# Designing a minibinder against a UspA domain-containing protein

The target was a UspA domain-containing protein from Rhodocyclales.

Target sequence: MCQATDNRGNHMLNSPATENLSSDTESHPLRLLIPVDATDATSHAIDYAIRRAQAGSAVKVSLLYVIEPVNSWEVLKFRTRQEIGEHFQQRSEIFLDEAAKALAAAGIASQRHCRQDETVHGILAFAEEHACDEIVVPETKSCSIFSCGLASKLAKESPGIPVVQIREDGRPLH

Starting binder: PSELERLRERVVAKYRAKGYKRRALNANHLLSTLIALKEAGDPDNEGFIEFIIAEASEVLEPEDLEELRRIVN

Here is the predicted structure of the unmutated complex.
Amino acid sequence: MCQATDNRGNHMLNSPATENLSSDTESHPLRLLIPVDATDATSHAIDYAIRRAQAGSAVKVSLLYVIEPVNSWEVLKFRTRQEIGEHFQQRSEIFLDEAAKALAAAGIASQRHCRQDETVHGILAFAEEHACDEIVVPETKSCSIFSCGLASKLAKESPGIPVVQIREDGRPLH
Amino acid sequence: PSELERLRERVVAKYRAKGYKRRALNANHLLSTLIALKEAGDPDNEGFIEFIIAEASEVLEPEDLEELRRIVN
Repeated sequence: MCQATDNRGNHMLNSPATENLSSDTESHPLRLLIPVDATDATSHAIDYAIRRAQAGSAVKVSLLYVIEPVNSWEVLKFRTRQEIGEHFQQRSEIFLDEAAKALAAAGIASQRHCRQDETVHGILAFAEEHACDEIVVPETKSCSIFSCGLASKLAKESPGIPVVQIREDGRPLH
Repeated sequence: PSELERLRERVVAKYRAKGYKRRALNANHLLSTLIALKEAGDPDNEGFIEFIIAEASEVLEPEDLEELRRIVN
């Protein structure tokens, strides 16, 4: 169902000691994880990656779309499980492709990933598995006594990977 | 163009004009899916049509969702 693609067609990303191509100073790629969804807030995280690259970091981005399992019996009674799977696959491709195109236009390498998981777990497990340096999420304004946004939940449960919240202008909150 | 196609074009144009590129892509995909399902005319698609309408309820403004339900019914 979910697939991973490299928007540069490169198979040589498995070595941390490969090359420093951006400058003569020792620079290691900054590995950013950007969770992608269907909202325009995703573009704020992309703008942050662009700002970091413009500031001189060698940036690599993992784009992750998390599909939460459909557990509703009302949905499952449709007898269209393959159609539902194809529907979510199409949606993941649309939004990952848009994000990857935006990064490519700015000269930033990215890989597209899709996972079926609970959203917070899927993001944190991916970040740990792929040794991401930062998890980049848009700022959320909906935090109250009864609810917290994605960034709050990630920061609370992260095993030490920084969660960077991004304003509308692509700048981090801090 | 069908009534549903006209709704799709109007909604997508509205969101693009507001700068909501991903919301426009989202609405376009959901409404295009509904158009294809309605054109197929397969009664087995009724449950899937309701599933897509439920997804659209989180994307469309209430006015447009009411129009969608009027057209589909």

All structures and binding changes described here were predicted by computer, and none was measured in an experiment.

1. The first mutant changed the binder's R to H at position 22, in helix 2, and F to H at position 51, in helix 3. It was predicted to bind far worse, with no reliable placement on the target. R22 had lain against target T39, D40, T42 and E98, while F51 had met target V75, F78 and F88. Histidine is shorter than arginine and more polar than phenylalanine, so either patch may have suffered.

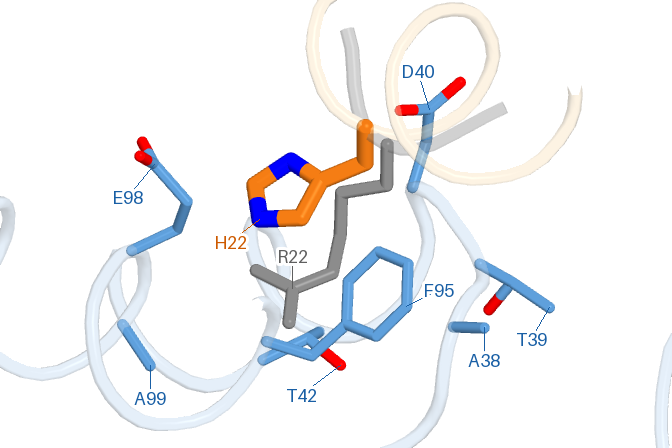
R to H at position 22 near target T39, D40, T42 and E98, with the old side chain gray, the new one orange and target residues blue. Here and below, any dashes link polar atoms that lie close in one sampled model; the description keeps to bonds found in a majority of the models.

2. Substituting H to Q at position 29 (helix 2) and I to Q at position 52 (helix 3) was computed to be strongly unfavorable. The model could not settle on a complex. H29 had hydrogen-bonded to target Q90 and R91 and touched I94, and I52 had rested on target H87. Glutamine can hydrogen-bond, but perhaps could not replace a flat ring or a nonpolar branch.

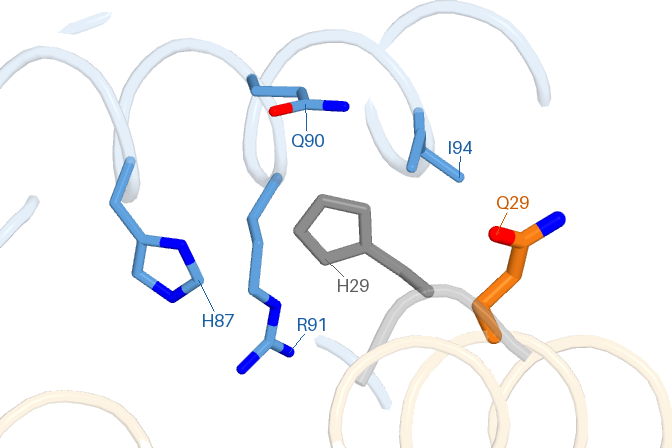
H to Q at position 29, with target H87, Q90, R91 and I94.

3. R to F at position 22, on its own, was predicted to bind better. The phenylalanine kept the backbone hydrogen bond to target D40 and the contacts with T39, T42 and E98. It traded a hydrogen bond to the backbone of target F95 for packing against F95 and A99, which suggests that nonpolar surface suits this site despite the acids around it. This mutant became the parent sequence.

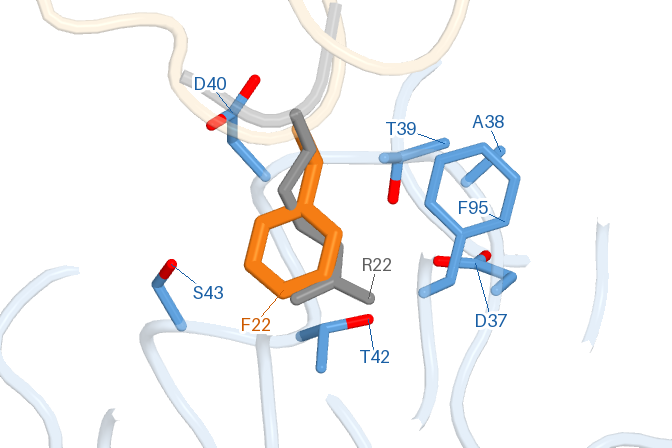
R to F at position 22, with target T39, D40, T42 and F95.

4. Next came F to T at position 22 and, in helix 3, D to R at position 44 and E to I at position 55. The combination was predicted to be very damaging and left the binding mode uncertain. Threonine is probably too small to cover what F22 did. Arginine also put a positive charge where D44 had grazed target R79, and isoleucine could not repeat E55's hydrogen bond to target H87.

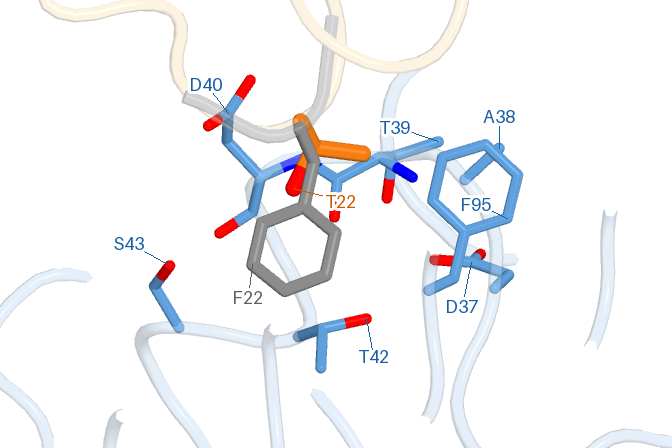
F to T at position 22, laid onto the parent sequence's pose, with target T39, D40, T42 and F95.

5. A mutant with Y to G at loop position 20, N to H at position 26 and H to F at position 29 was computed to be favorable. Position 20 only brushed target D40 before and after. In helix 2, H26 kept the asparagine's contacts with target A38 and F95 and its hydrogen bond to R91. F29 added target H87 and Q90 to the packing against R91 and I94. That broader coverage is a plausible explanation, though no substitution was tested alone. All three entered the parent sequence.

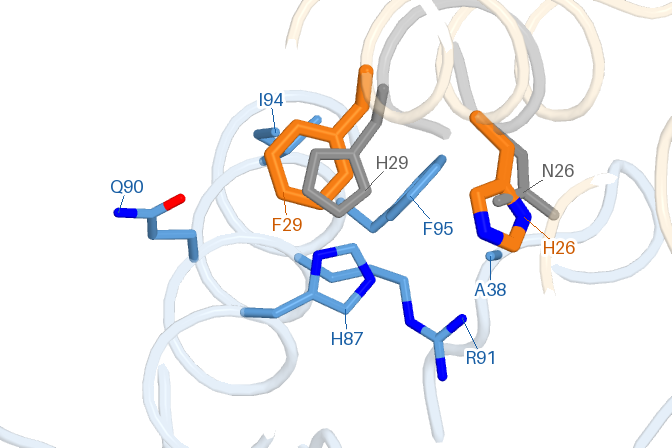
H to F at position 29 and N to H at position 26, with target A38, H87, R91, I94 and F95.

6. With H to W at position 26 and L to Y at position 30, both in helix 2, predicted binding was much worse. No trustworthy complex emerged. H26 had fitted against target A38 and F95 while bonding to R91, and tryptophan may be too bulky for that space. L30 had hardly reached target H87, so it had little contact to lose, but tyrosine could have added crowding.

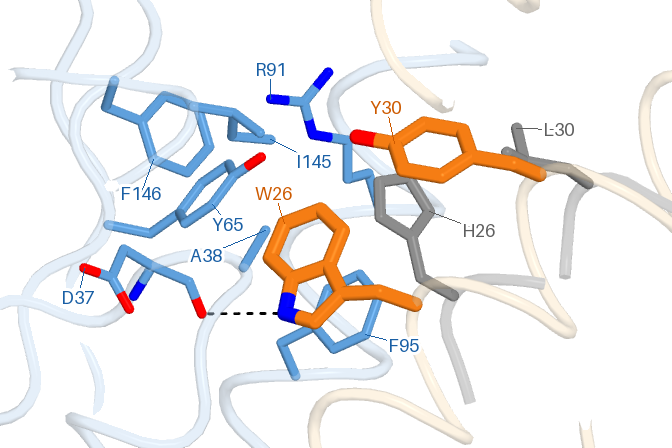
H to W at position 26 and L to Y at position 30, with target A38, R91 and F95.

7. The substitutions F to I at position 29, L to S at position 30 and F to N at position 48 were together computed to be highly unfavorable. The binder's placement became unclear. F29 had covered target H87, Q90, R91 and I94, while F48, in helix 3, had covered target E83, I84 and H87. Removing both rings probably cost more than shortening the peripheral L30.

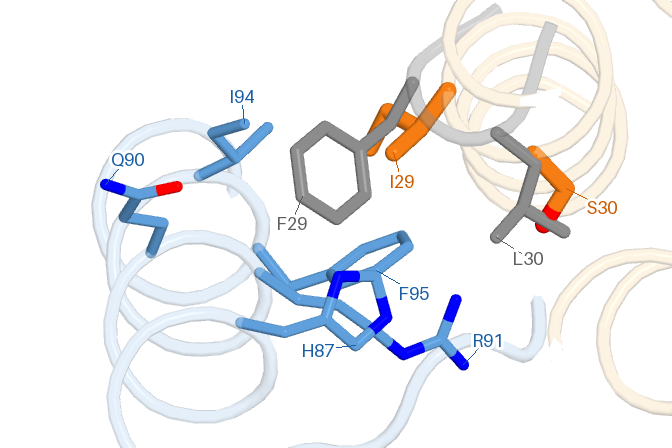
F to I at position 29 and L to S at position 30, with target H87, Q90, R91 and I94.

8. Pairing K to R at position 21 (helix 2) with F to Q at position 51 was predicted to be severely damaging. Like the lysine, R21 formed a salt bridge with target E98 and a backbone hydrogen bond to D40. Q51 kept target V75 but lost I84, H87 and F88, and the binder's H26 lost its bond to target R91. The polar residue on a largely hydrophobic patch was the likelier cause.

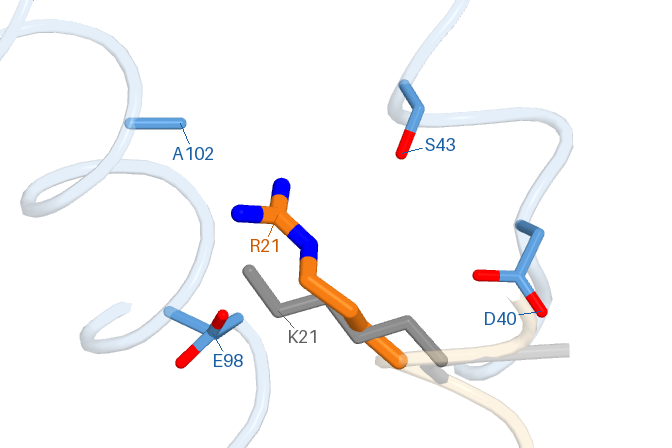
K to R at position 21, with target D40 and E98.

9. This mutant carried L to K at position 25, F to R at position 29 and F to R at position 48. It was predicted to bind far worse, and had no dependable docked structure. L25, in helix 2, had leaned on target F95 and E98. All three substitutions replaced nonpolar packing with positive charge, and the new arginines may also have been repelled by target R91 and R79.

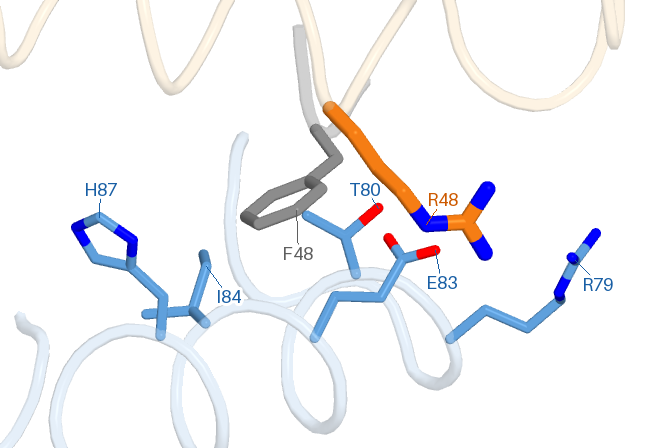
F to R at position 48, laid onto the parent sequence's pose, with target R79, E83, I84 and H87.

10. In helix 3, D to E at position 44, F to M at position 51 and I to Y at position 52 were computed to be very unfavorable as a set. E44 gained a salt bridge to target R79, and Y52 a hydrogen bond to target H87. However, M51 touched only H87, giving up target V75, I84 and F88, and the binder's F48 also left I84. The new polar bonds apparently could not make up for the lost packing.

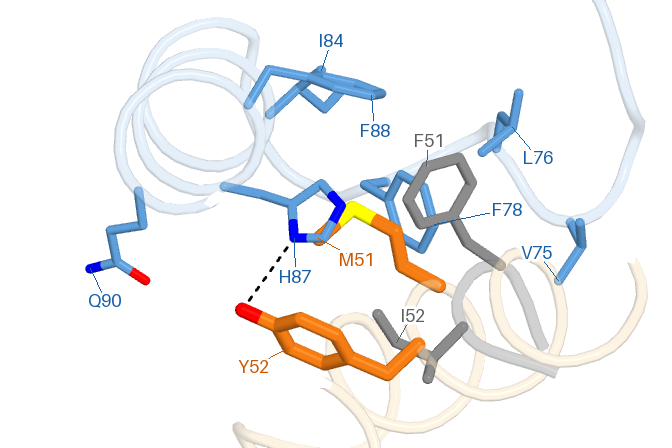
F to M at position 51 and I to Y at position 52, with target V75, I84, H87 and F88.

11. Changing F to Q at position 22 and L to F at position 30 made predicted binding much worse. The model offered no convincing arrangement of the two chains. F22 had been nestled among target A38, T39, D40, T42, F95 and E98, a site that glutamine may fill poorly. A ring in place of the barely engaged L30 could also have interfered.

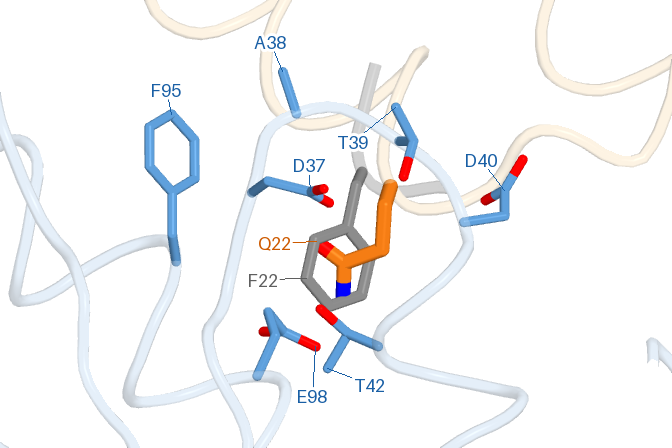
F to Q at position 22, with target A38, T39, D40, T42, F95 and E98.

12. P to M at position 1 together with N to S at position 45 was predicted to be advantageous. Neither residue at the binder's N-terminus made lasting contact with the target. In helix 3, N45 had only skimmed target E83, whereas S45 hydrogen-bonded to both R79 and E83. A hydroxyl can donate and accept hydrogen bonds, so serine is the likelier contributor, although it was not isolated. Both substitutions joined the parent sequence.

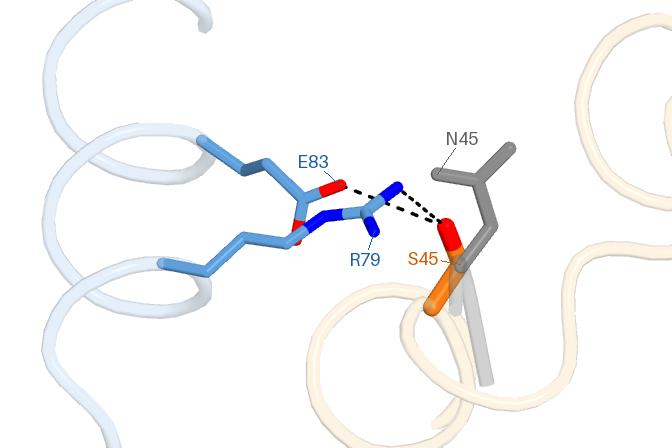
N to S at position 45, with target R79 and E83.

13. The single substitution L to V at position 25 was computed to be unfavorable. Leucine had spanned target I94, F95 and E98, but valine reached only F95. Nearby, the binder's F22 lost target A38, and H26 lost its bond to target R91. Valine is shorter and less suited to helices, and either property could have loosened this part of helix 2.

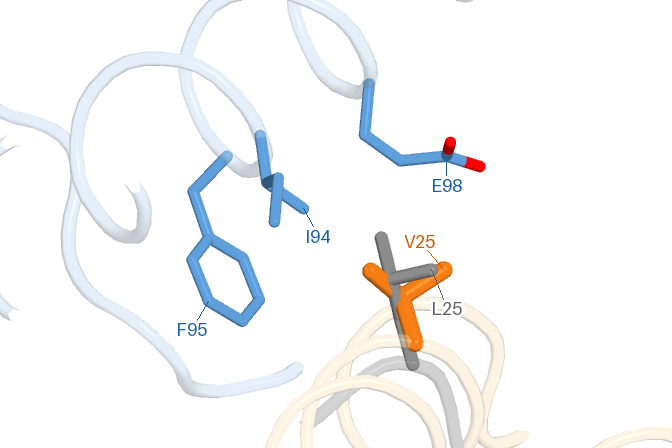
L to V at position 25, with target I94, F95 and E98.

14. F to Y at position 22 combined with F to V at position 51 was predicted to be tolerated, with little net change. Y22 reproduced the phenylalanine's contacts. V51 held on to target I84 but not H87 or F88, while the binder's D44 gained a salt bridge to target K77. A large ring at 51 thus seemed dispensable here, unless other changes masked its loss. The parent sequence was kept.

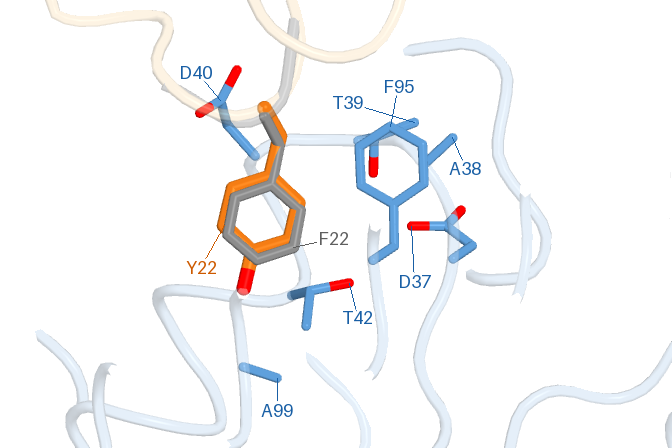
F to Y at position 22, with target A38, T39, D40, T42 and F95.

15. F to Y at position 48 was computed to be about neutral. The ring still lay against target E83, I84 and H87, and the tyrosine added a hydrogen bond to H87. Meanwhile, the binder's I52 lost contact with that histidine, and S45 lost its bond to target E83. These changes may have cancelled out, and the parent sequence retained F48.

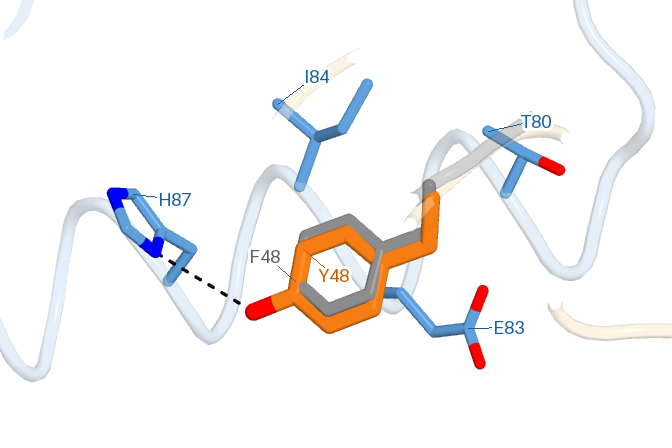
F to Y at position 48, with target E83, I84 and H87.

16. With L to M at position 25, predicted binding was essentially unchanged. Methionine missed target I94 but touched both F95 and E98, and the binder's H26 gained packing against target R91. Its length presumably let it stand in for leucine where valine could not. The substitution was not carried forward.

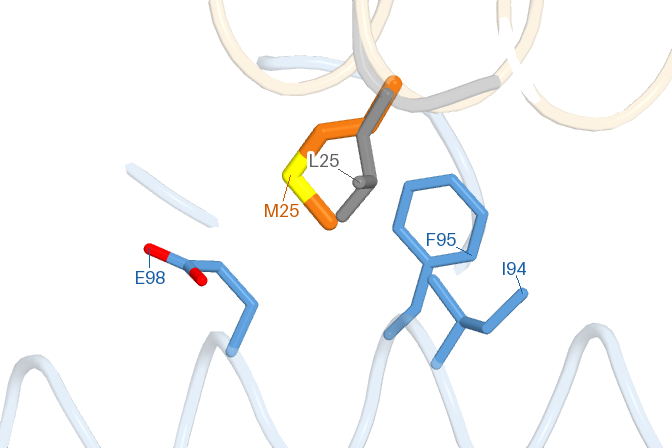
L to M at position 25, with target I94, F95 and E98.

The best design overall was mutant 12, which was predicted to bind far better than the starting binder and had a confidently modelled interface. It carried M1, G20, F22, H26, F29 and S45.

Final binder: MSELERLRERVVAKYRAKGGKFRALHANFLLSTLIALKEAGDPDSEGFIEFIIAEASEVLEPEDLEELRRIVN

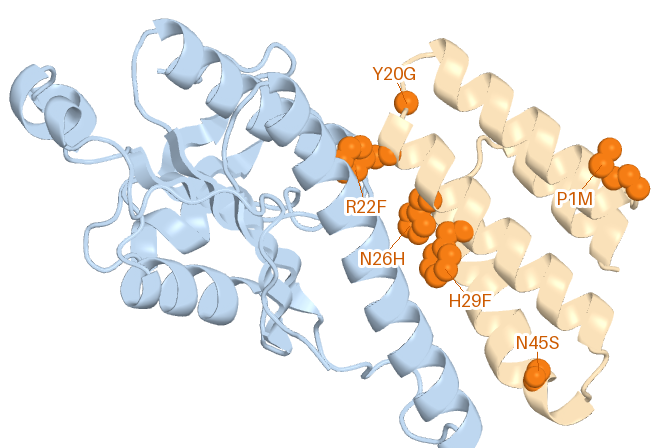
The whole final complex, with the target pale blue, the binder pale orange and side chains that differ from the start as orange spheres.

For this target, the predictions favor a binder whose helix 2 sets its backbone at positions 21 to 23 against target D40 and places an aromatic ring at 22, F or possibly Y, beside target T42 and F95. They also favor a long nonpolar residue at 25 (L or M), a modest hydrogen-bonding residue at 26 facing target R91, and a ring at 29 across target H87 to I94.

On helix 3, they favor F or Y at 48 and nonpolar residues at 51 and 52, around target I84 and H87. F was retained at 51, where V was tolerated in one mutant but M was part of a poor one. Polar contacts complete the modelled interface: binder D42, D44 and S45 meet target R79, and binder E55 meets target R91.

The predictions argue against shortening position 25. Less firmly, since these substitutions came in groups, they discourage small or neutral polar residues at 22, extra bulk at 26 and 30, and polar or charged replacements for the rings at 29, 48 and 51.